# Fitting a minibinder to a probable phage head completion protein

The binder covers one face of a target helix, where phenylalanine, methionine and leucine side chains stand beside a low patch of alanines, with polar residues at the margins. The target is a probable phage head completion protein from Gammaproteobacteria, and the binder is a 90-residue miniprotein. All structures and binding effects described here are computed by a model, not measured in a laboratory.

Target sequence: MSFSGKSNAVIEATLANDGFFPDLSLAEFQRVYRIPAEYHGDMVAAHVRQAMLDINFSLAMRKAEWLGGGFKTLDAVGAEQLDGHNVLVLYYLRAVSCRAKASLLNAFATMNRRAQAENLAKESDDTEQSLLSDSVRALRRLLGAATGITAELL

Starting binder: GGLSFLKQGNYEKLLSPDQPLEESKKNVRDFMEELEKEVKKIKNKKFAIILIEVFASALKGLASLFNEKNEKELEKIIDEMEKKYKKELQ

The binder's second helix supplies most of the starting interface. Its Phe47, Ile50, Leu51, Val54 and Phe55 cover the target from Ala60 to Leu67. Binder Tyr11, Phe31, Ala58 and Leu62 surround target Phe57, and binder Leu65 meets target Gln50.

Every replacement is in the binder. Each candidate is made from, and compared with, the current lead, the best design so far.

## Val54 to Trp

What happens when Val54, in the second helix, becomes tryptophan?

Prediction: The candidate is a far poorer predicted binder. Valine sits against target Ala60, Lys63 and Ala64, whereas tryptophan yields no reliable placement of the binder. The helices probably lie too close for its double ring.

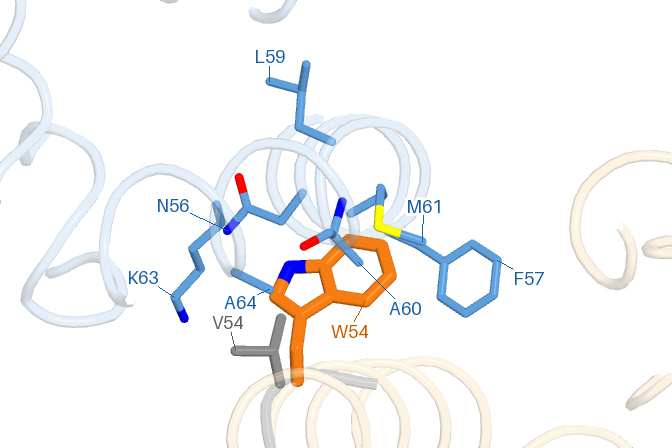
Val54 to Trp, with the old side chain gray, the new one orange, and target residues including Ala60, Lys63 and Ala64 blue. The close-ups each come from a single predicted structure, whose polar contacts are dashed; the text follows the consensus of the predictions, so the two can differ.

## Phe31 to Asp, Phe47 to Leu, Leu59 to Arg

How do these replacements across the first two helices fare?

Prediction: Predicted affinity is much lower. Phe31 originally contacts target Phe57, which Leu59 grazes, and Phe47 covers target Ala64 and Glu65. The modelled complex now becomes uncertain. Charges beside a nonpolar ring may be costly, but the effects cannot be separated.

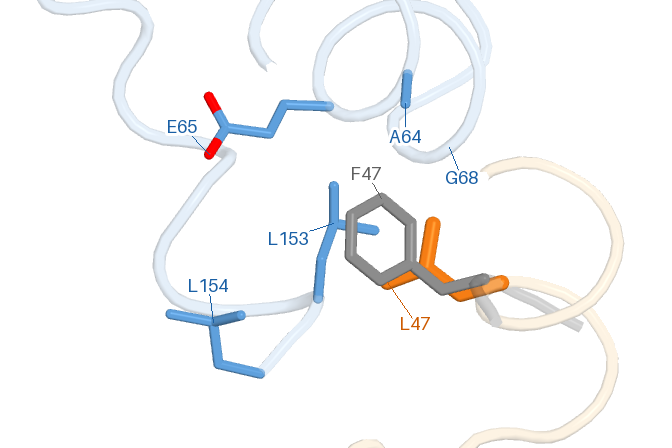
Phe47 to Leu near target Ala64 and Glu65, overlaid on the lead's pose.

## Phe47 to Leu

What does leucine at position 47 do alone?

Prediction: Predicted binding is far weaker. Without the ring on target Ala64 and Glu65, the model cannot position the binder dependably. A broad, flat side chain may cover this shallow surface better than a branched one.

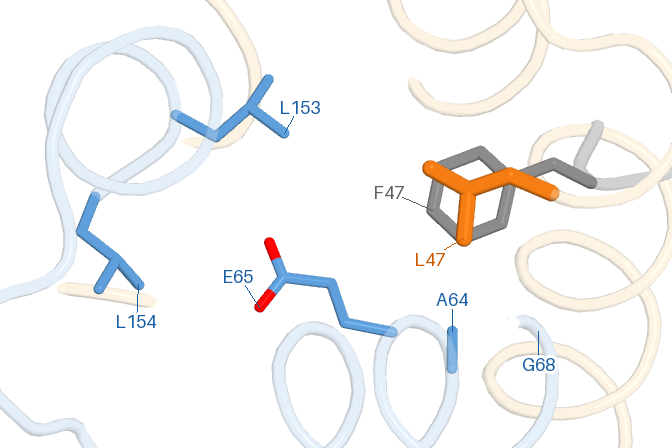
Phe47 to Leu beside target Ala64, Glu65 and Gly68.

## Ile42 to Asp

Does changing loop residue Ile42 to aspartate matter?

Prediction: The replacement is predicted to be strongly deleterious. Ile42 has no consistent target contact, yet the candidate lacks a credible bound arrangement. The contacts do not explain this.

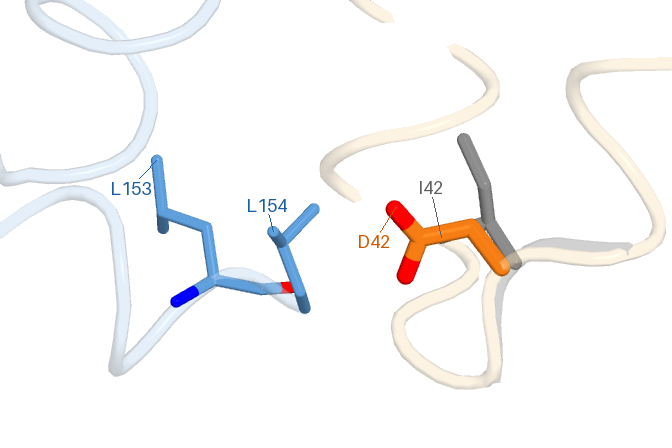
Ile42 to Asp near target Leu153 and Leu154, overlaid on the lead's pose.

## Asn44 to Met

What follows when methionine replaces Asn44 in the same loop?

Prediction: The change is predicted to be neutral and is not kept. Neither side chain steadily engages the target, which may explain the tolerance.

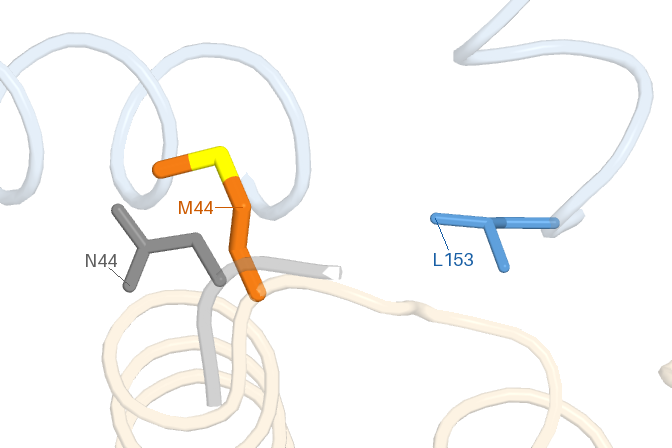
Asn44 to Met, with target Leu153.

## Phe47 to Met

How does flexible methionine compare with Phe47?

Prediction: This is a much poorer predicted binder. Packing against target Ala64 and Glu65 gives way to an uncertain complex. As with leucine, hydrophobicity alone seems insufficient.

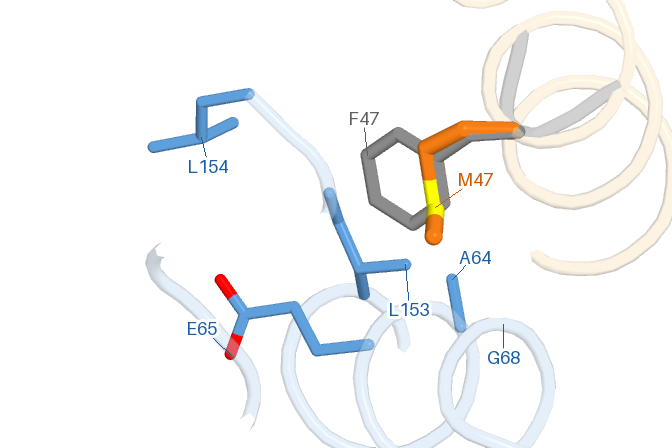
Phe47 to Met near target Ala64 and Glu65, overlaid on the lead's pose.

## Phe47 to Arg, Leu51 to Phe, Phe55 to Met

What comes of altering these successive turns of the second helix?

Prediction: Predicted affinity is far lower. The original residues form a nonpolar stripe over target Ala60, Met61, Ala64 and Glu65, while the new set gives no trustworthy fit. Losing the Phe47 ring could suffice, though the other replacements may contribute.

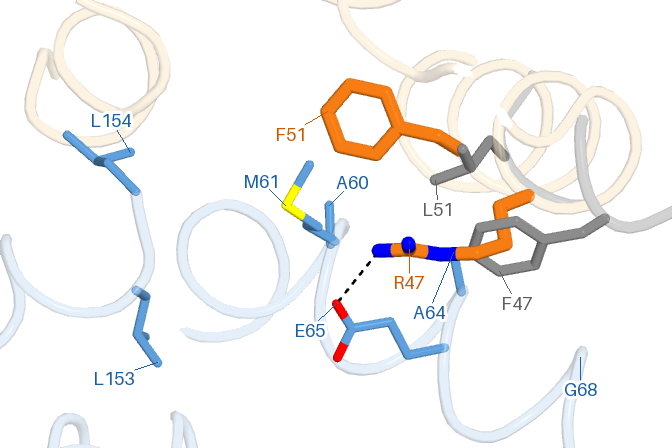
Phe47 to Arg and Leu51 to Phe, with target Met61, Ala64 and Glu65.

## Leu51 to Glu, Phe55 to Trp, Leu59 to Val

What if the helix takes an acid, a larger ring and a shorter branch?

Prediction: Together they are predicted to be highly deleterious. Leu51 and Phe55 both lean on target Met61 in the lead, and Leu59 brushes target Phe57, but the candidate's placement is unresolved. Buried charge or crowding could be responsible.

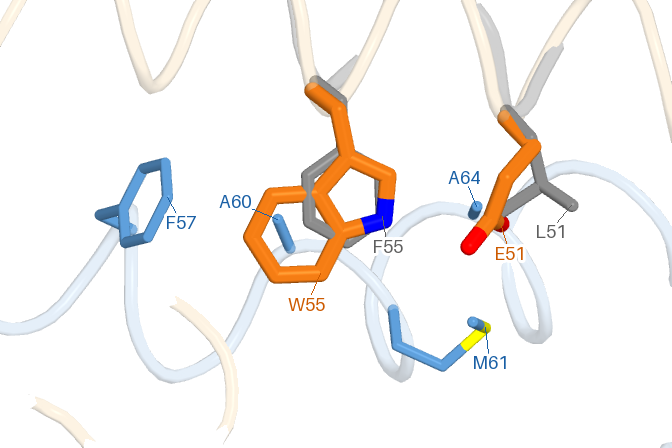
Leu51 to Glu and Phe55 to Trp near target Ala60, Met61 and Ala64, overlaid on the lead's pose.

## Ile42 to Val, Val54 to Ile, Phe55 to Pro

How does this loop replacement combine with two in the helix?

Prediction: Predicted binding is much weaker. Val54 and Phe55 normally cover target Ala60 and its neighbours, and no dependable interface survives. Proline, lacking a backbone amide hydrogen, may disrupt the helix, but is not tested alone.

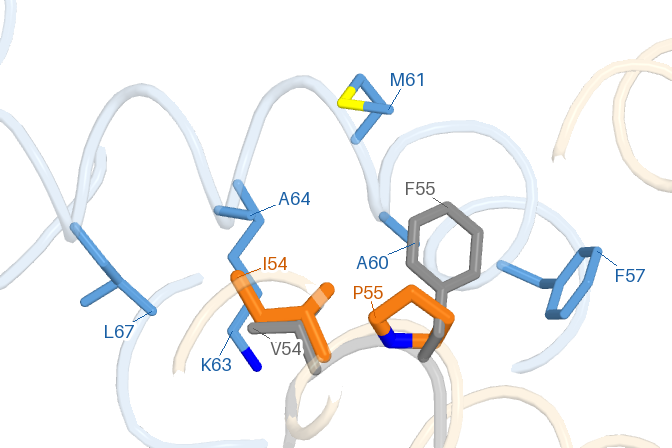
Val54 to Ile and Phe55 to Pro near target Ala60, Met61 and Ala64, overlaid on the lead's pose.

## Val54 to Asp

What does aspartate, similar in size, do in place of Val54?

Prediction: It makes a far poorer predicted binder. Valine's fit against target Ala60, Lys63 and Ala64 has no clear counterpart in the candidate. A carboxylate would probably shed water here with little compensation from the alanines.

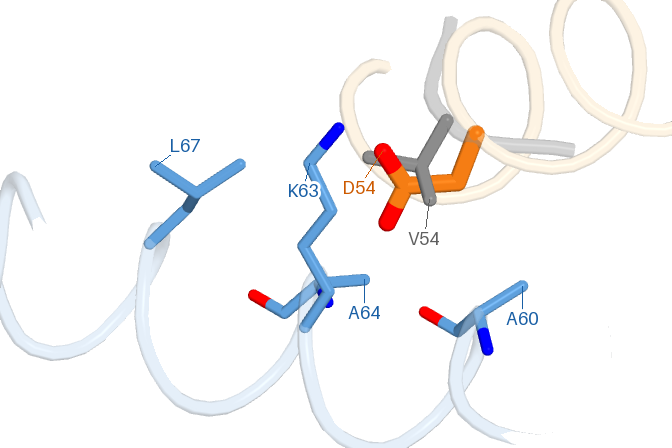
Val54 to Asp near target Ala60, Lys63 and Ala64, overlaid on the lead's pose.

## Phe47 to Ala, Phe55 to Trp, Leu62 to Ile

How does redistributing nonpolar bulk this way affect the design?

Prediction: Predicted affinity is much lower. The original side chains span the site, from target Glu65 to Phe57, and the new contacts cannot be assigned reliably. Removing the Phe47 ring is again a plausible but unisolated cause.

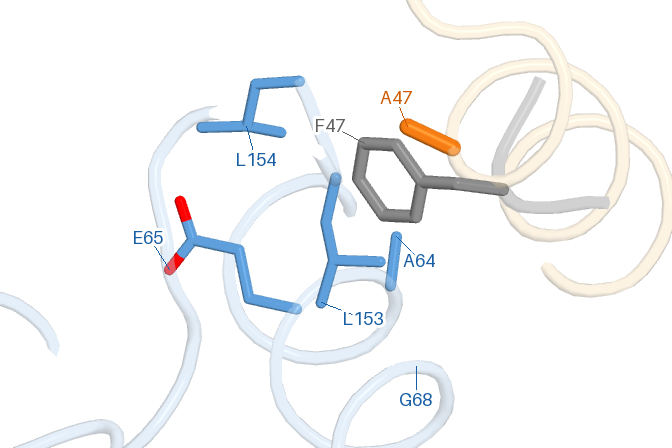
Phe47 to Ala, with target Ala64, Glu65 and Gly68.

## Phe47 to Ile

What is the effect of isoleucine at position 47?

Prediction: It is predicted to be strongly deleterious, so the starting design remains the current lead. No convincing arrangement replaces the packing on target Ala64 and Glu65. Leucine, methionine and isoleucine together suggest that the ring's shape matters.

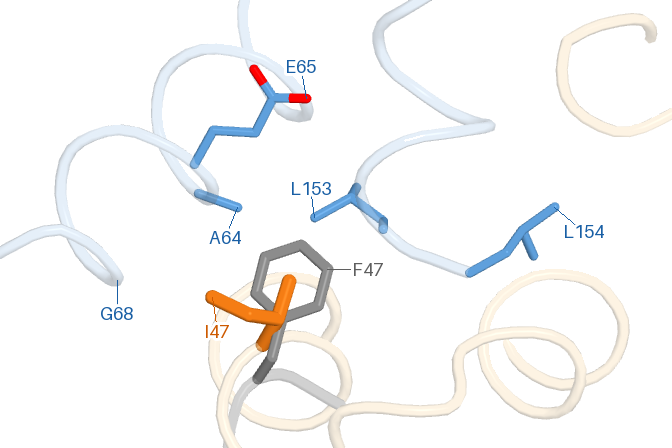
Phe47 to Ile beside target Ala64, Glu65 and Gly68.

## Leu6 to Pro, Leu51 to Tyr, Phe55 to Tyr

What results from a loop proline and two helix tyrosines?

Prediction: The candidate is a better predicted binder and becomes the current lead, carrying all three replacements. Tyr55 retains the packing on target Ala60 and Met61 and adds a hydrogen bond to the Met61 backbone. Tyr51 keeps leucine's contact with target Met61 but not Ala64, and position 6 has no lasting contact before or after. The hydrogen bond may help, but no replacement can be credited separately.

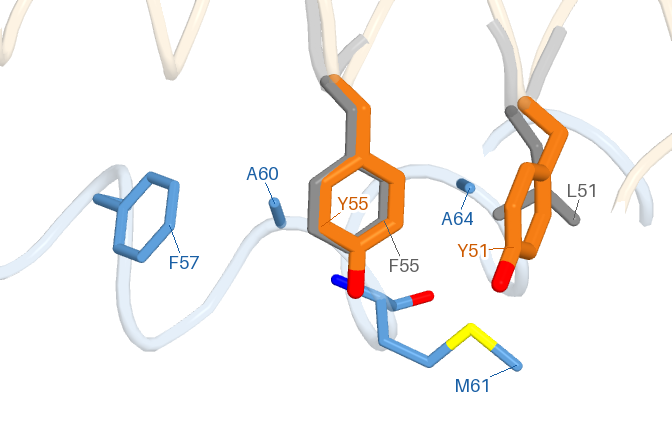
Phe55 to Tyr and Leu51 to Tyr, with target Ala60, Met61 and Ala64.

## Tyr51 to Ile

What happens when Tyr51 becomes isoleucine?

Prediction: Predicted binding is stronger, and Ile51 is carried forward. It still rests on target Met61, while binder Asn44 gains a hydrogen bond to the backbone of target Glu152. Less bulk may let the binder settle more comfortably.

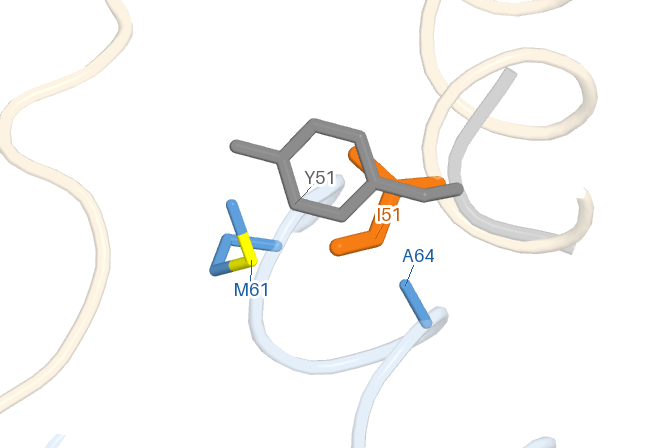
Tyr51 to Ile beside target Met61 and Ala64.

## Tyr55 to Phe

What does returning Tyr55 to phenylalanine do?

Prediction: Predicted affinity is far lower, so Tyr55 stays. The ring still meets target Ala60 and Met61, but the hydrogen bond disappears and the binder shifts. Binder Ile51 gains target Ala64, while binder Leu3 leaves target Met61 and binder Asn44 loses target Glu152 and Leu153. This isolates the hydroxyl, which appears to help orient the binder.

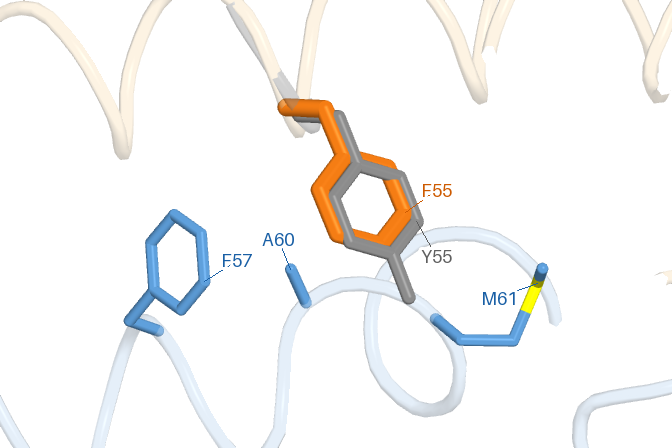
Tyr55 to Phe, with target Phe57, Ala60 and Met61.

## Ile42 to Phe, Lys43 to Glu, Ile51 to Tyr

How do these loop replacements fare alongside tyrosine at position 51?

Prediction: The candidate is a poorer predicted binder and is set aside. Position 42 trades a glancing contact with target Leu153 for one with Leu154, and Glu43 loses lysine's faint touch on that same Leu154. Tyr51 only skims target Met61 and Ala64, where isoleucine sat against Met61. This fits the earlier preference for isoleucine, although the loop may also contribute.

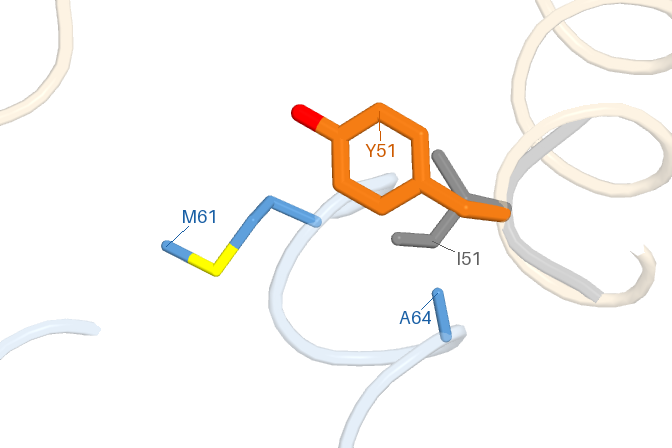
Ile51 to Tyr beside target Met61 and Ala64.

## Ile51 to Val

What follows from shortening Ile51 to valine?

Prediction: The replacement is predicted to be beneficial and is kept. Val51 reaches target Ala64 as well as Met61, suggesting that a compact branch nests well between them. Binder Phe47 loses contact with target Leu153, and binder Tyr55 loses its hydrogen bond, so that bond may not fully explain tyrosine's value.

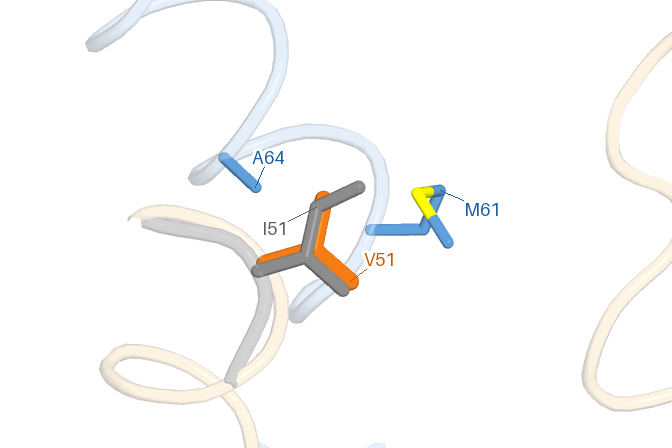
Ile51 to Val, with target Met61 and Ala64.

## Leu6 to Pro, Leu51 to Val and Phe55 to Tyr together

The best design overall carries these three replacements. It is a far better predicted binder than the start, with a confidently modelled interface.

Final binder: GGLSFPKQGNYEKLLSPDQPLEESKKNVRDFMEELEKEVKKIKNKKFAIIVIEVYASALKGLASLFNEKNEKELEKIIDEMEKKYKKELQ

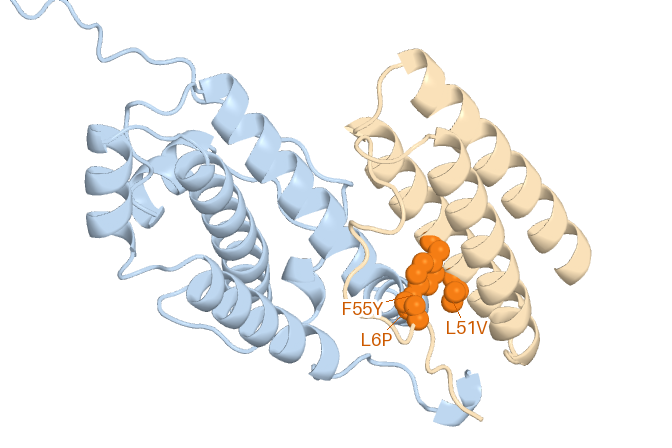
The whole final complex, with the target pale blue, the binder pale orange and side chains differing from the start as orange spheres.

## What this target wants

The predictions favor a largely nonpolar helix face, with rings at binder positions 47 and 55 flanking compact side chains at 51 and 54. Phe47 covers target Ala64, Glu65, Ile149 and Leu154, while Tyr55, preferred over phenylalanine, covers target Phe57, Ala60 and Met61. Position 51 favors valine over isoleucine, and isoleucine over tyrosine. Val54 suits the alanine patch.

Binder Tyr11, Leu14, Phe31, Ala58, Leu59 and Leu62 enclose target Phe57, and binder Ser64 hydrogen-bonds to target Arg49, though none of these is tested individually.

The predictions argue against aliphatic substitutes for Phe47, a bulky ring or an acid at binder position 54, removal of the Tyr55 hydroxyl, and aspartate at loop position 42, even though that position has little contact with the target.